# Editing an antibody Fv against a helix-turn-helix regulator

The target is a helix-turn-helix transcriptional regulator from Cyanophyceae.

Target sequence: MSNDVPQSKESPLKRRREELGLTQRDIGLALGKTDQTISNWETGIYEPKMTPREFKKLCKVLQWSLEDIPEDFGPPAFSKA

Starting Fv, numbered sequentially along each chain: VH: QVQLQQSGSEMARPGASVKLPCKASGDTSTFPVIHWVKQRHGHGPEWIGNIITTVDTVNYAEKFKNKVTLTVDRSSRTVYMHLSRLTSEDSAVYYCTRLQGLPSIGYWGQGTSLTVSS VL: DILMTQTPLSLPVSLGDQASISCRSSQNLRYNNDDDYLEWYLQRPGQSPKLLIYKVSNRASGVPDRFSGSGSGTDFTLKISRVEAEDLGIYYCFQGFDYPRTFGGGTKLEIK

The two are predicted to dock like this:
Amino acid sequence: MSNDVPQSKESPLKRRREELGLTQRDIGLALGKTDQTISNWETGIYEPKMTPREFKKLCKVLQWSLEDIPEDFGPPAFSKA
Amino acid sequence: QVQLQQSGSEMARPGASVKLPCKASGDTSTFPVIHWVKQRHGHGPEWIGNIITTVDTVNYAEKFKNKVTLTVDRSSRTVYMHLSRLTSEDSAVYYCTRLQGLPSIGYWGQGTSLTVSS
Amino acid sequence: DILMTQTPLSLPVSLGDQASISCRSSQNLRYNNDDDYLEWYLQRPGQSPKLLIYKVSNRASGVPDRFSGSGSGTDFTLKISRVEAEDLGIYYCFQGFDYPRTFGGGTKLEIK
Repeated sequence: MSNDVPQSKESPLKRRREELGLTQRDIGLALGKTDQTISNWETGIYEPKMTPREFKKLCKVLQWSLEDIPEDFGPPAFSKA
Repeated sequence: QVQLQQSGSEMARPGASVKLPCKASGDTSTFPVIHWVKQRHGHGPEWIGNIITTVDTVNYAEKFKNKVTLTVDRSSRTVYMHLSRLTSEDSAVYYCTRLQGLPSIGYWGQGTSLTVSS
Repeated sequence: DILMTQTPLSLPVSLGDQASISCRSSQNLRYNNDDDYLEWYLQRPGQSPKLLIYKVSNRASGVPDRFSGSGSGTDFTLKISRVEAEDLGIYYCFQGFDYPRTFGGGTKLEIK
């Protein structure tokens, strides 16, 4: 992508799970977390915290390679020169 | 574009078991979550359950929990719905589908018509 | 289980009429200020259901703009501004928020 592409204002976690047809409940069930926890990650209210095992499972569910993993799960701060 | 391929018709006797396939084809960059829906003639759709294909997580409606088992063969990109101890009440069209709130390139399968009779 | 109640059960129309279909859920279909996970489907005779509207108001690809969805909380509406022959069939609302997933009982749009 070019350096002029504006950053999405949507949660990368929400975008990816929706691309795959997954609800917050689906993510929560896979990780042993509540839908509310997933919602709070998507809104940016809480920083995601999880074990390596949970993170590996999340990447399997979302079909993420290393390069796909977003730095933040919530909406990014939008900044453009 | 992902397409969902189902068999057209299946026949079975009461008390038997059947295994209904749902093969994901087309754009293979992802393997979608697959839902199953039952629709008896003259009735509305009824959600059976789903499977998250990459981690084998399954969810079932309580009504179907002891009737249905969902499995996946990732190498063939095929989900199977196993129905056991069939009765005439299991006669219906069974759809596999992507039920979720994004414009999906995967649609409903065309459905498998299951007939259970003596 | 979330109960989805559709009205009317049958909606006779003339071609060119406006049609309006209501769906009520037994509880909210979202957390916080997230989207409401409410969809509308059309099933034409002899066909599988086809997605019309997702997240209350977003038209699926290829769906004409005469279809519009609205609502929030527990009350949702599908409108067809000018009914065409291809619009006839049974409409279902659907919630994708909680397990088990549930459909409304259906609204048959038919020629009077």

Every structure and effect here is computed, and none is confirmed by experiment.

## Trial 1: heavy-chain I52W and N59D

The takeaway for I52W with N59D is that predicted binding holds steady. Tryptophan keeps isoleucine's contacts with target L22 and D26 and reaches A30 and V61, while aspartate loses asparagine's faint touch on target D26 and L29. Heavy-chain contacts with target E18, E19 and L22 disappear elsewhere, possibly offsetting the larger ring. Neither edit is kept.

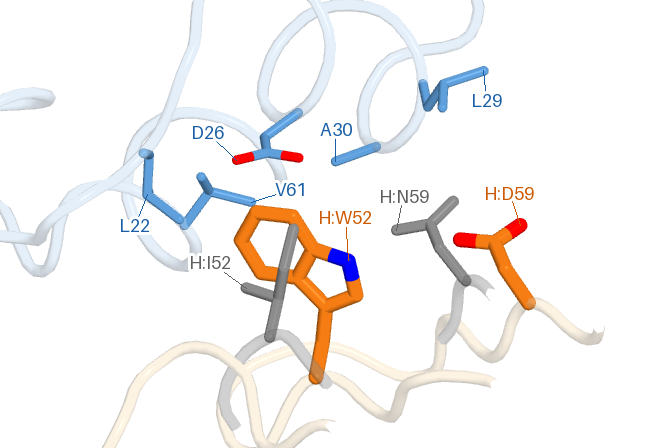
Heavy-chain I52W and N59D with target L22, D26, L29, A30 and V61, showing old side chains in gray, new ones in orange and target residues in blue. Only one of the repeated predictions is pictured each time, with dashes for its possible hydrogen bonds; the discussion ignores those that don't recur across predictions.

## Trial 2: heavy-chain T30Q

Swap in T30Q and the Fv is predicted to bind much like the running best. Threonine and glutamine both rest against target L20, and the longer polar side chain finds no new partner. The edit is dropped.

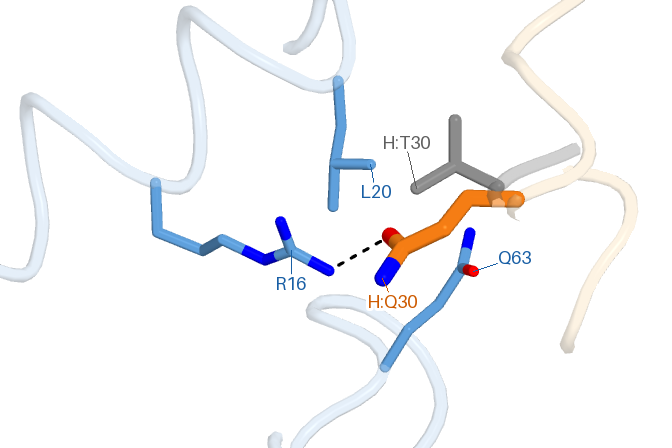
Heavy-chain T30Q with target R16, L20 and Q63.

## Trial 3: heavy-chain T28S

With T28S, the modelled hold on the target tightens. Neither side chain consistently touches the target, so local contacts do not explain the gain. Elsewhere, target D26 trades its contact with heavy-chain I52 for a salt bridge to light-chain R101, suggesting an indirect effect. This becomes the running best.

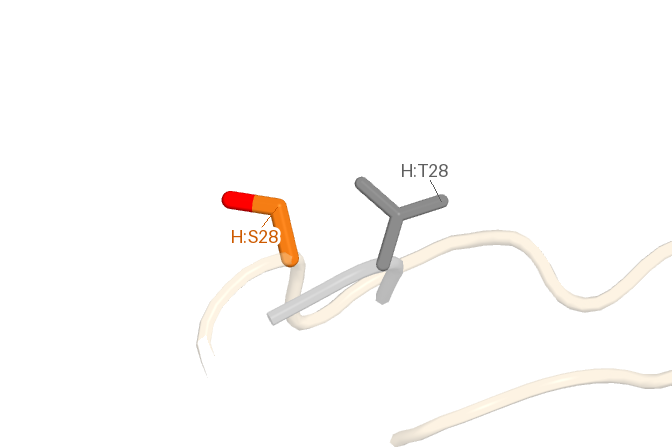
Heavy-chain T28S, with no target residue near enough to draw.

## Trial 4: heavy-chain L102G

Our model suggests that L102G has little effect on recognition of the target. Leucine lies against target E18 and E19, whereas glycine only grazes E18. Hydrophobic contact with these charged residues seems to be worth little. Leucine stays.

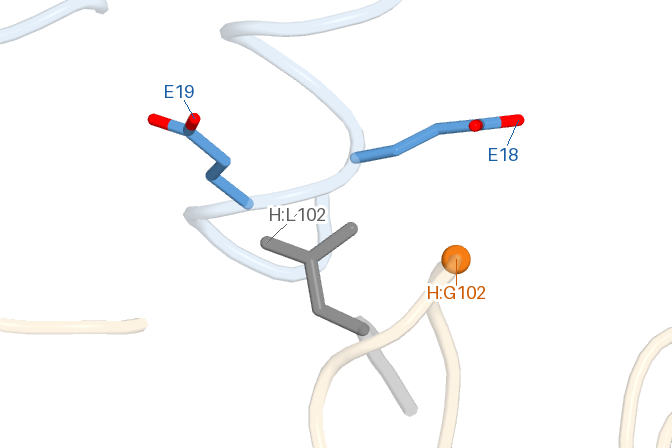
Heavy-chain L102G with target E18 and E19.

## Trial 5: heavy-chain T54S and light-chain N33Q

For T54S with N33Q, the takeaway is that predicted binding improves. Serine keeps threonine's hydrogen bond to the target K60 backbone and its contact with Q63, and also bonds to the V61 backbone, perhaps because losing a methyl lets the hydroxyl settle differently. Glutamine gives up asparagine's marginal contact with target S39. Either edit could be responsible, and both join the running best.

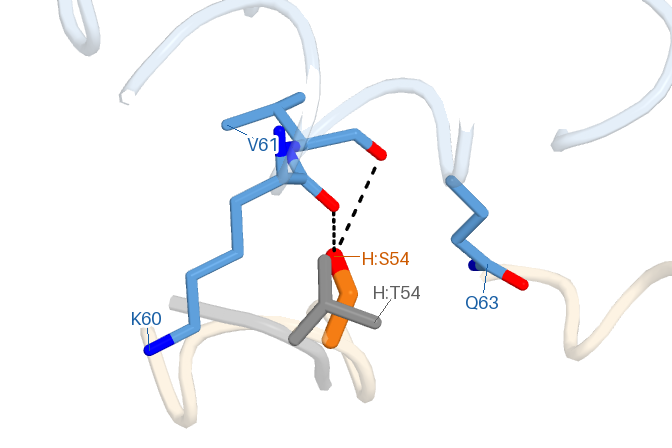
Heavy-chain T54S with target K60, V61 and Q63.

## Trial 6: heavy-chain S54T and light-chain Y99R

Swap in S54T and Y99R and the Fv ends up a far weaker predicted binder. Threonine forfeits the bond to the target V61 backbone. Arginine loses tyrosine's hydrogen bond to target D26 and merely brushes L29 and the likewise positive R25. Both losses may contribute, and neither edit is kept.

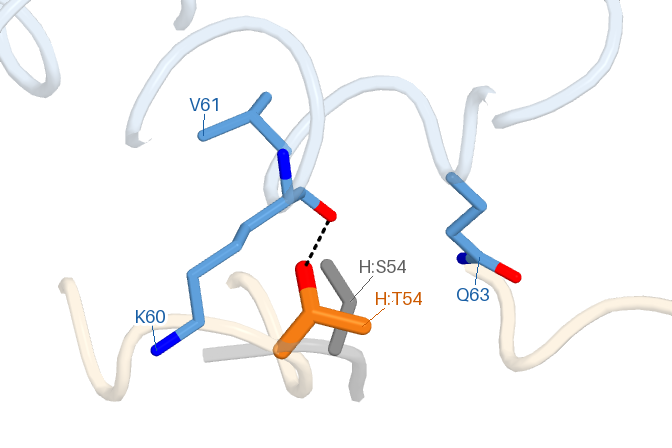
Heavy-chain S54T with target K60, V61 and Q63.

## Trial 7: light-chain G96N

With G96N, the computed hold loosens sharply. Like glycine, asparagine only skims target T23, but the Fv shifts on the target. Despite new contacts elsewhere, the first heavy-chain loop loses hydrogen bonds to target L20 and Q63. The position may need glycine's small size or backbone freedom, and glycine stays.

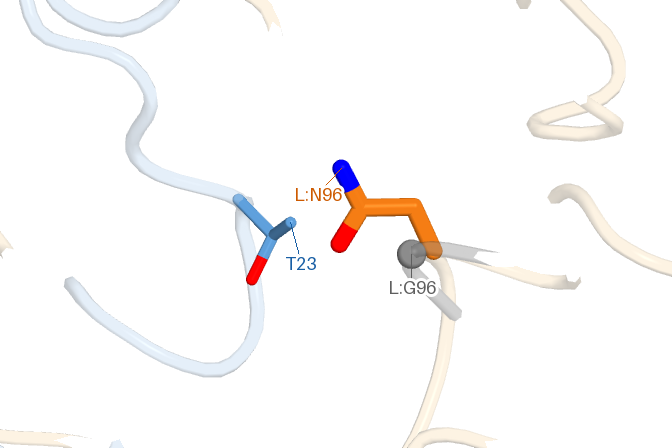
Light-chain G96N with target T23.

## Trial 8: light-chain Y37R and G96V

Our model suggests that Y37R with G96V greatly hinders recognition. Tyrosine hydrogen-bonds to target R17 and E18 and leans on T23; arginine loses these contacts and puts positive charge beside R17. Valine lacks even glycine's light touch on target T23. The same heavy-chain bonds vanish as with G96N, which casts suspicion on replacing the glycine without proving it responsible. Both edits are dropped.

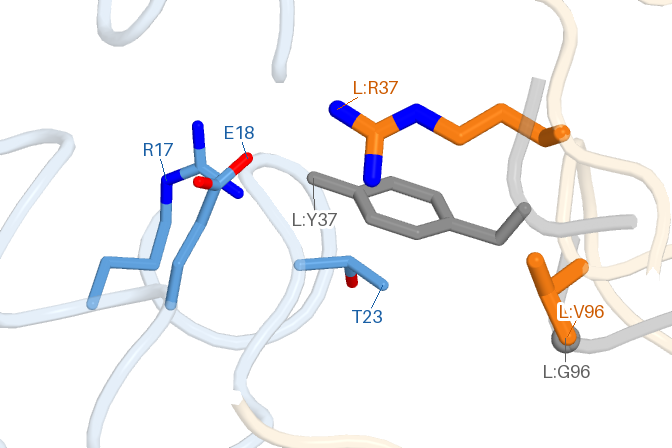
Light-chain Y37R and G96V with target R17, E18 and T23.

## Trial 9: heavy-chain V33L

The takeaway for V33L is that predicted binding deteriorates. Leucine still meets target L22, but valine's backbone hydrogen bond with target L20 is gone. A side chain that branches next to the backbone, as valine does, may suit this loop better. Valine stays.

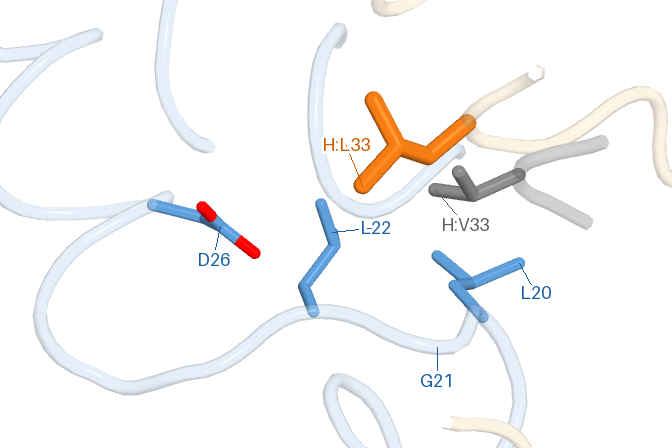
Heavy-chain V33L with target L20, G21, L22 and D26.

## Trial 10: heavy-chain F31Y and light-chain Y37H

Swap in F31Y and Y37H and the Fv is expected to bind far more weakly. Heavy-chain position 31 loses its backbone hydrogen bond to target Q63. Histidine, probably too short to replace tyrosine's hydroxyl, loses the bonds to target R17 and E18 and scarcely reaches T23. Heavy-chain bonds to target L20 and V61 also go. The effects cannot be separated, and both edits are dropped.

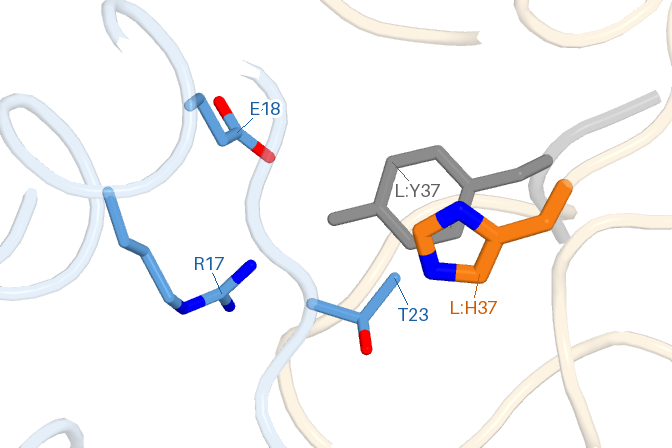
Light-chain Y37H with target R17, E18 and T23.

## Trial 11: heavy-chain P32A and T57F, light-chain F97Y

With P32A, T57F and F97Y, the predicted hold tightens. Alanine sits against target L20, as proline does. The other positions, previously without stable contacts, now engage: heavy-chain F57 covers hydrophobic target L29 and A30, while light-chain Y97, with its added hydroxyl, hydrogen-bonds to target D35 and lies along R25.

The first heavy-chain loop also changes its grip, losing its backbone bond with target L20 while heavy-chain S28 replaces F31 in bonding to target Q63. No edit can take sole credit, and all three enter the running best.

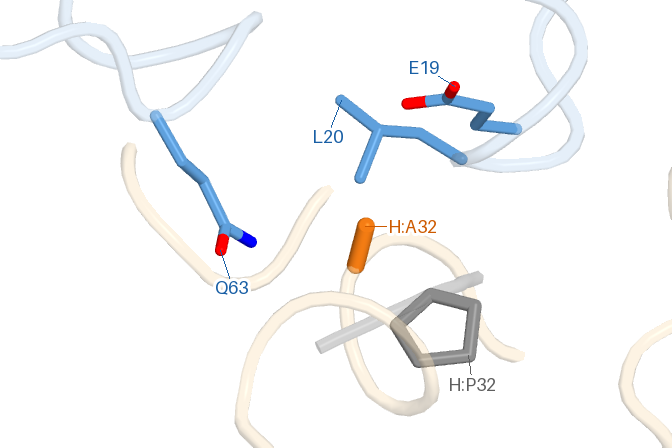
Heavy-chain P32A with target E19, L20 and Q63.

## Trial 12: heavy-chain A32W

Our model suggests that A32W severely hinders recognition. Beyond alanine's contact with target L20, tryptophan reaches R16 and hydrogen-bonds to Q63. However, heavy-chain S28 loses its own bonds to target Q63, and heavy-chain V33 leaves target G21. The bulky ring appears to displace its neighbors, and the edit is dropped.

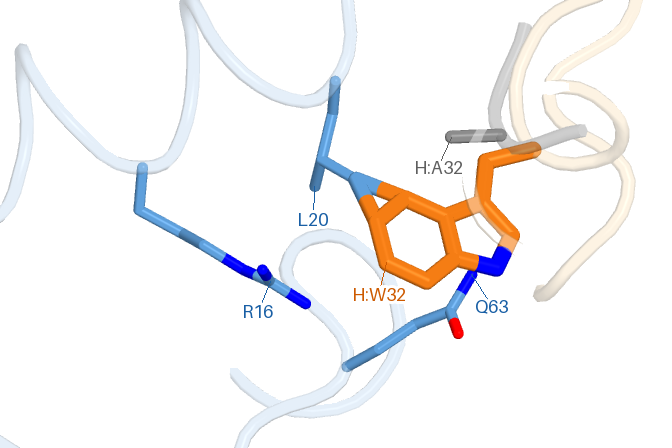
Heavy-chain A32W with target R16, L20 and Q63.

## Trial 13: heavy-chain V55I and L102G

For V55I with L102G, the takeaway is that predicted binding stays about level. Isoleucine adds target K57 to valine's contacts with K60 and V61. Glycine gives up leucine's contacts with target E18 and E19, including a backbone hydrogen bond. Since L102G alone makes little difference in trial 4, both effects may be small. Neither edit is kept.

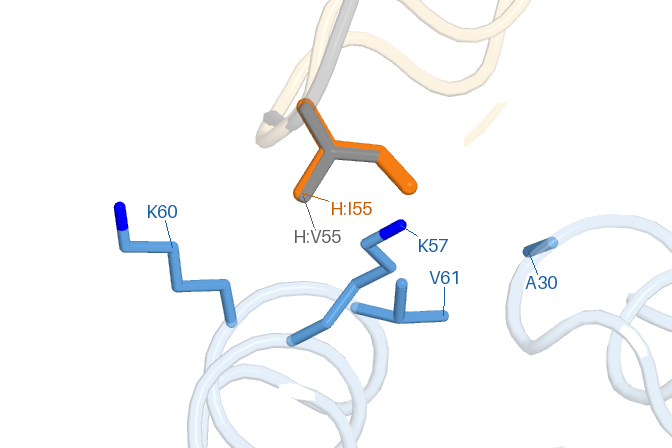
Heavy-chain V55I with target A30, K57, K60 and V61.

## Trial 14: heavy-chain S29N, S54E and Q100T

Swap in S29N, S54E and Q100T and modelled binding ends up much like that of the running best. S29N exchanges a backbone bond to target Q63 for a hydrogen bond to R16 and contact with L20. S54E loses the bond to target K60 and rests on Q63, while Q100T leaves an already marginal position just skimming target G21. Gains and losses may cancel, and the edits are dropped.

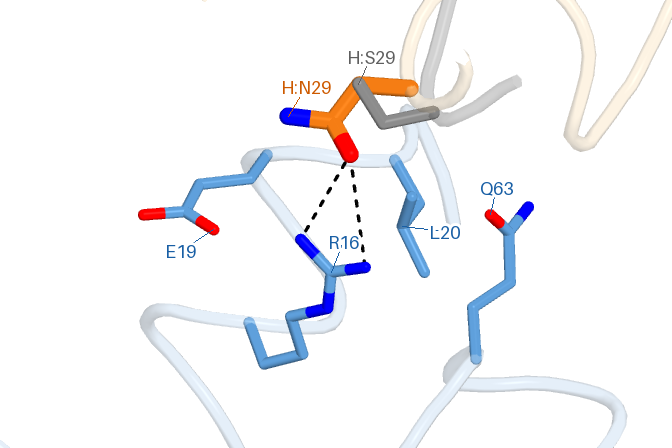
Heavy-chain S29N with target R16, E19, L20 and Q63.

## Trial 15: heavy-chain V33I, light-chain Y37R and Y97S

With V33I, Y37R and Y97S, the computed hold is essentially unchanged. Isoleucine, branched like valine, keeps contact with target L22 but not G21. Serine loses tyrosine's bond to target D35 and most of its contact with R25. Arginine again sits near target R17, but now retains the T23 contact and replaces tyrosine's hydrogen bonds with a salt bridge to E18, which may compensate. This tolerance points further toward light-chain G96V as the problem in trial 8. None of the edits is kept.

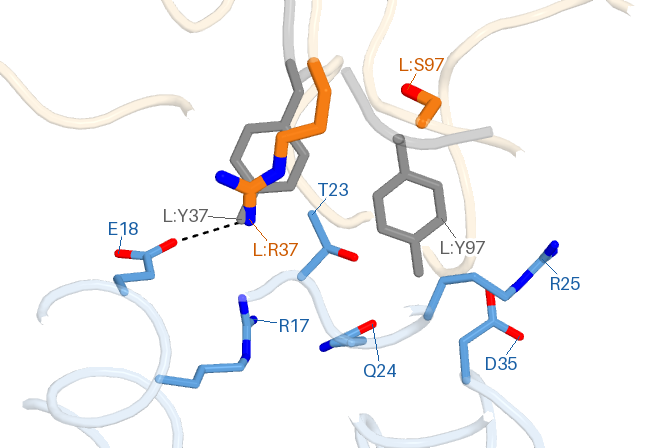
Light-chain Y37R and Y97S with target R17, E18, T23, Q24, R25 and D35.

## Trial 16: heavy-chain N59K

Our model suggests that N59K hinders recognition. Asparagine lightly touches target L29, and lysine finds no lasting partner, a difference that explains little. The cost may be indirect, as light-chain K55 now lies near the like charge of target K14 and heavy-chain L102 loses its backbone bond with target E18. Asparagine stays.

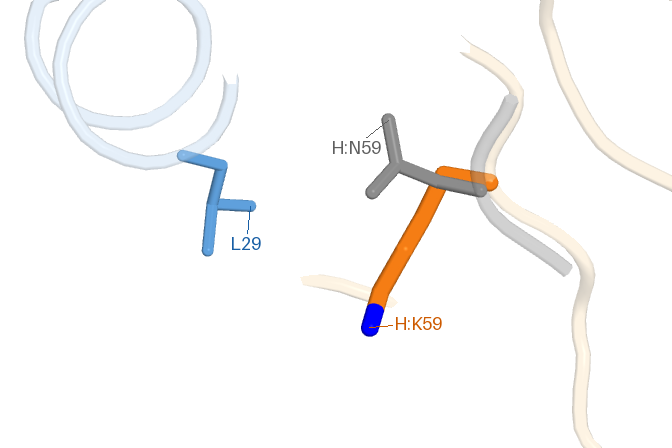
Heavy-chain N59K with target L29.

## The final design

The overall best comes from trial 11 and carries heavy-chain T28S, P32A, T54S and T57F with light-chain N33Q and F97Y. It is predicted to bind far better than the starting design, and its interface is modelled with confidence.

Final sequence: VH: QVQLQQSGSEMARPGASVKLPCKASGDSSTFAVIHWVKQRHGHGPEWIGNIITSVDFVNYAEKFKNKVTLTVDRSSRTVYMHLSRLTSEDSAVYYCTRLQGLPSIGYWGQGTSLTVSS VL: DILMTQTPLSLPVSLGDQASISCRSSQNLRYNQDDDYLEWYLQRPGQSPKLLIYKVSNRASGVPDRFSGSGSGTDFTLKISRVEAEDLGIYYCFQGYDYPRTFGGGTKLEIK

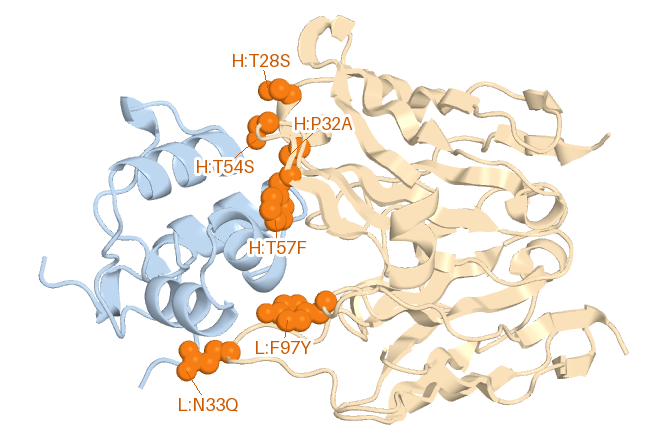
The whole final complex, with the target pale blue, the binder pale orange and side chains that differ from the start as orange spheres.

## What the target wants

On the heavy chain, the predictions favor small residues near target L20 and Q63, namely serine at 28 and alanine at 32. Hydrophobic heavy-chain V33, I52, V55 and F57 cover target L22, L29, A30 and V61. Heavy-chain S54 offers a hydroxyl to the target K60 backbone, though it appears replaceable.

On the light chain, they favor glycine at 96 and hydrogen-bonding tyrosines at 37, 97 and 99, facing target R17/E18, D35 and D26 respectively; the first two can be replaced in at least one combination. Complementary charges complete this side: light-chain D34, D35 and D98 pair with target R17, K14 and R25, and light-chain K55 and R101 with target E18 and D26.

The predictions disfavor replacing light-chain G96, or placing tryptophan at heavy-chain 32, leucine at 33 or lysine at 59. Light-chain Y99R and Y37H and heavy-chain F31Y are suspect, though tried only alongside other edits. Extra contact from a larger side chain is not favored when it costs neighboring residues their hold.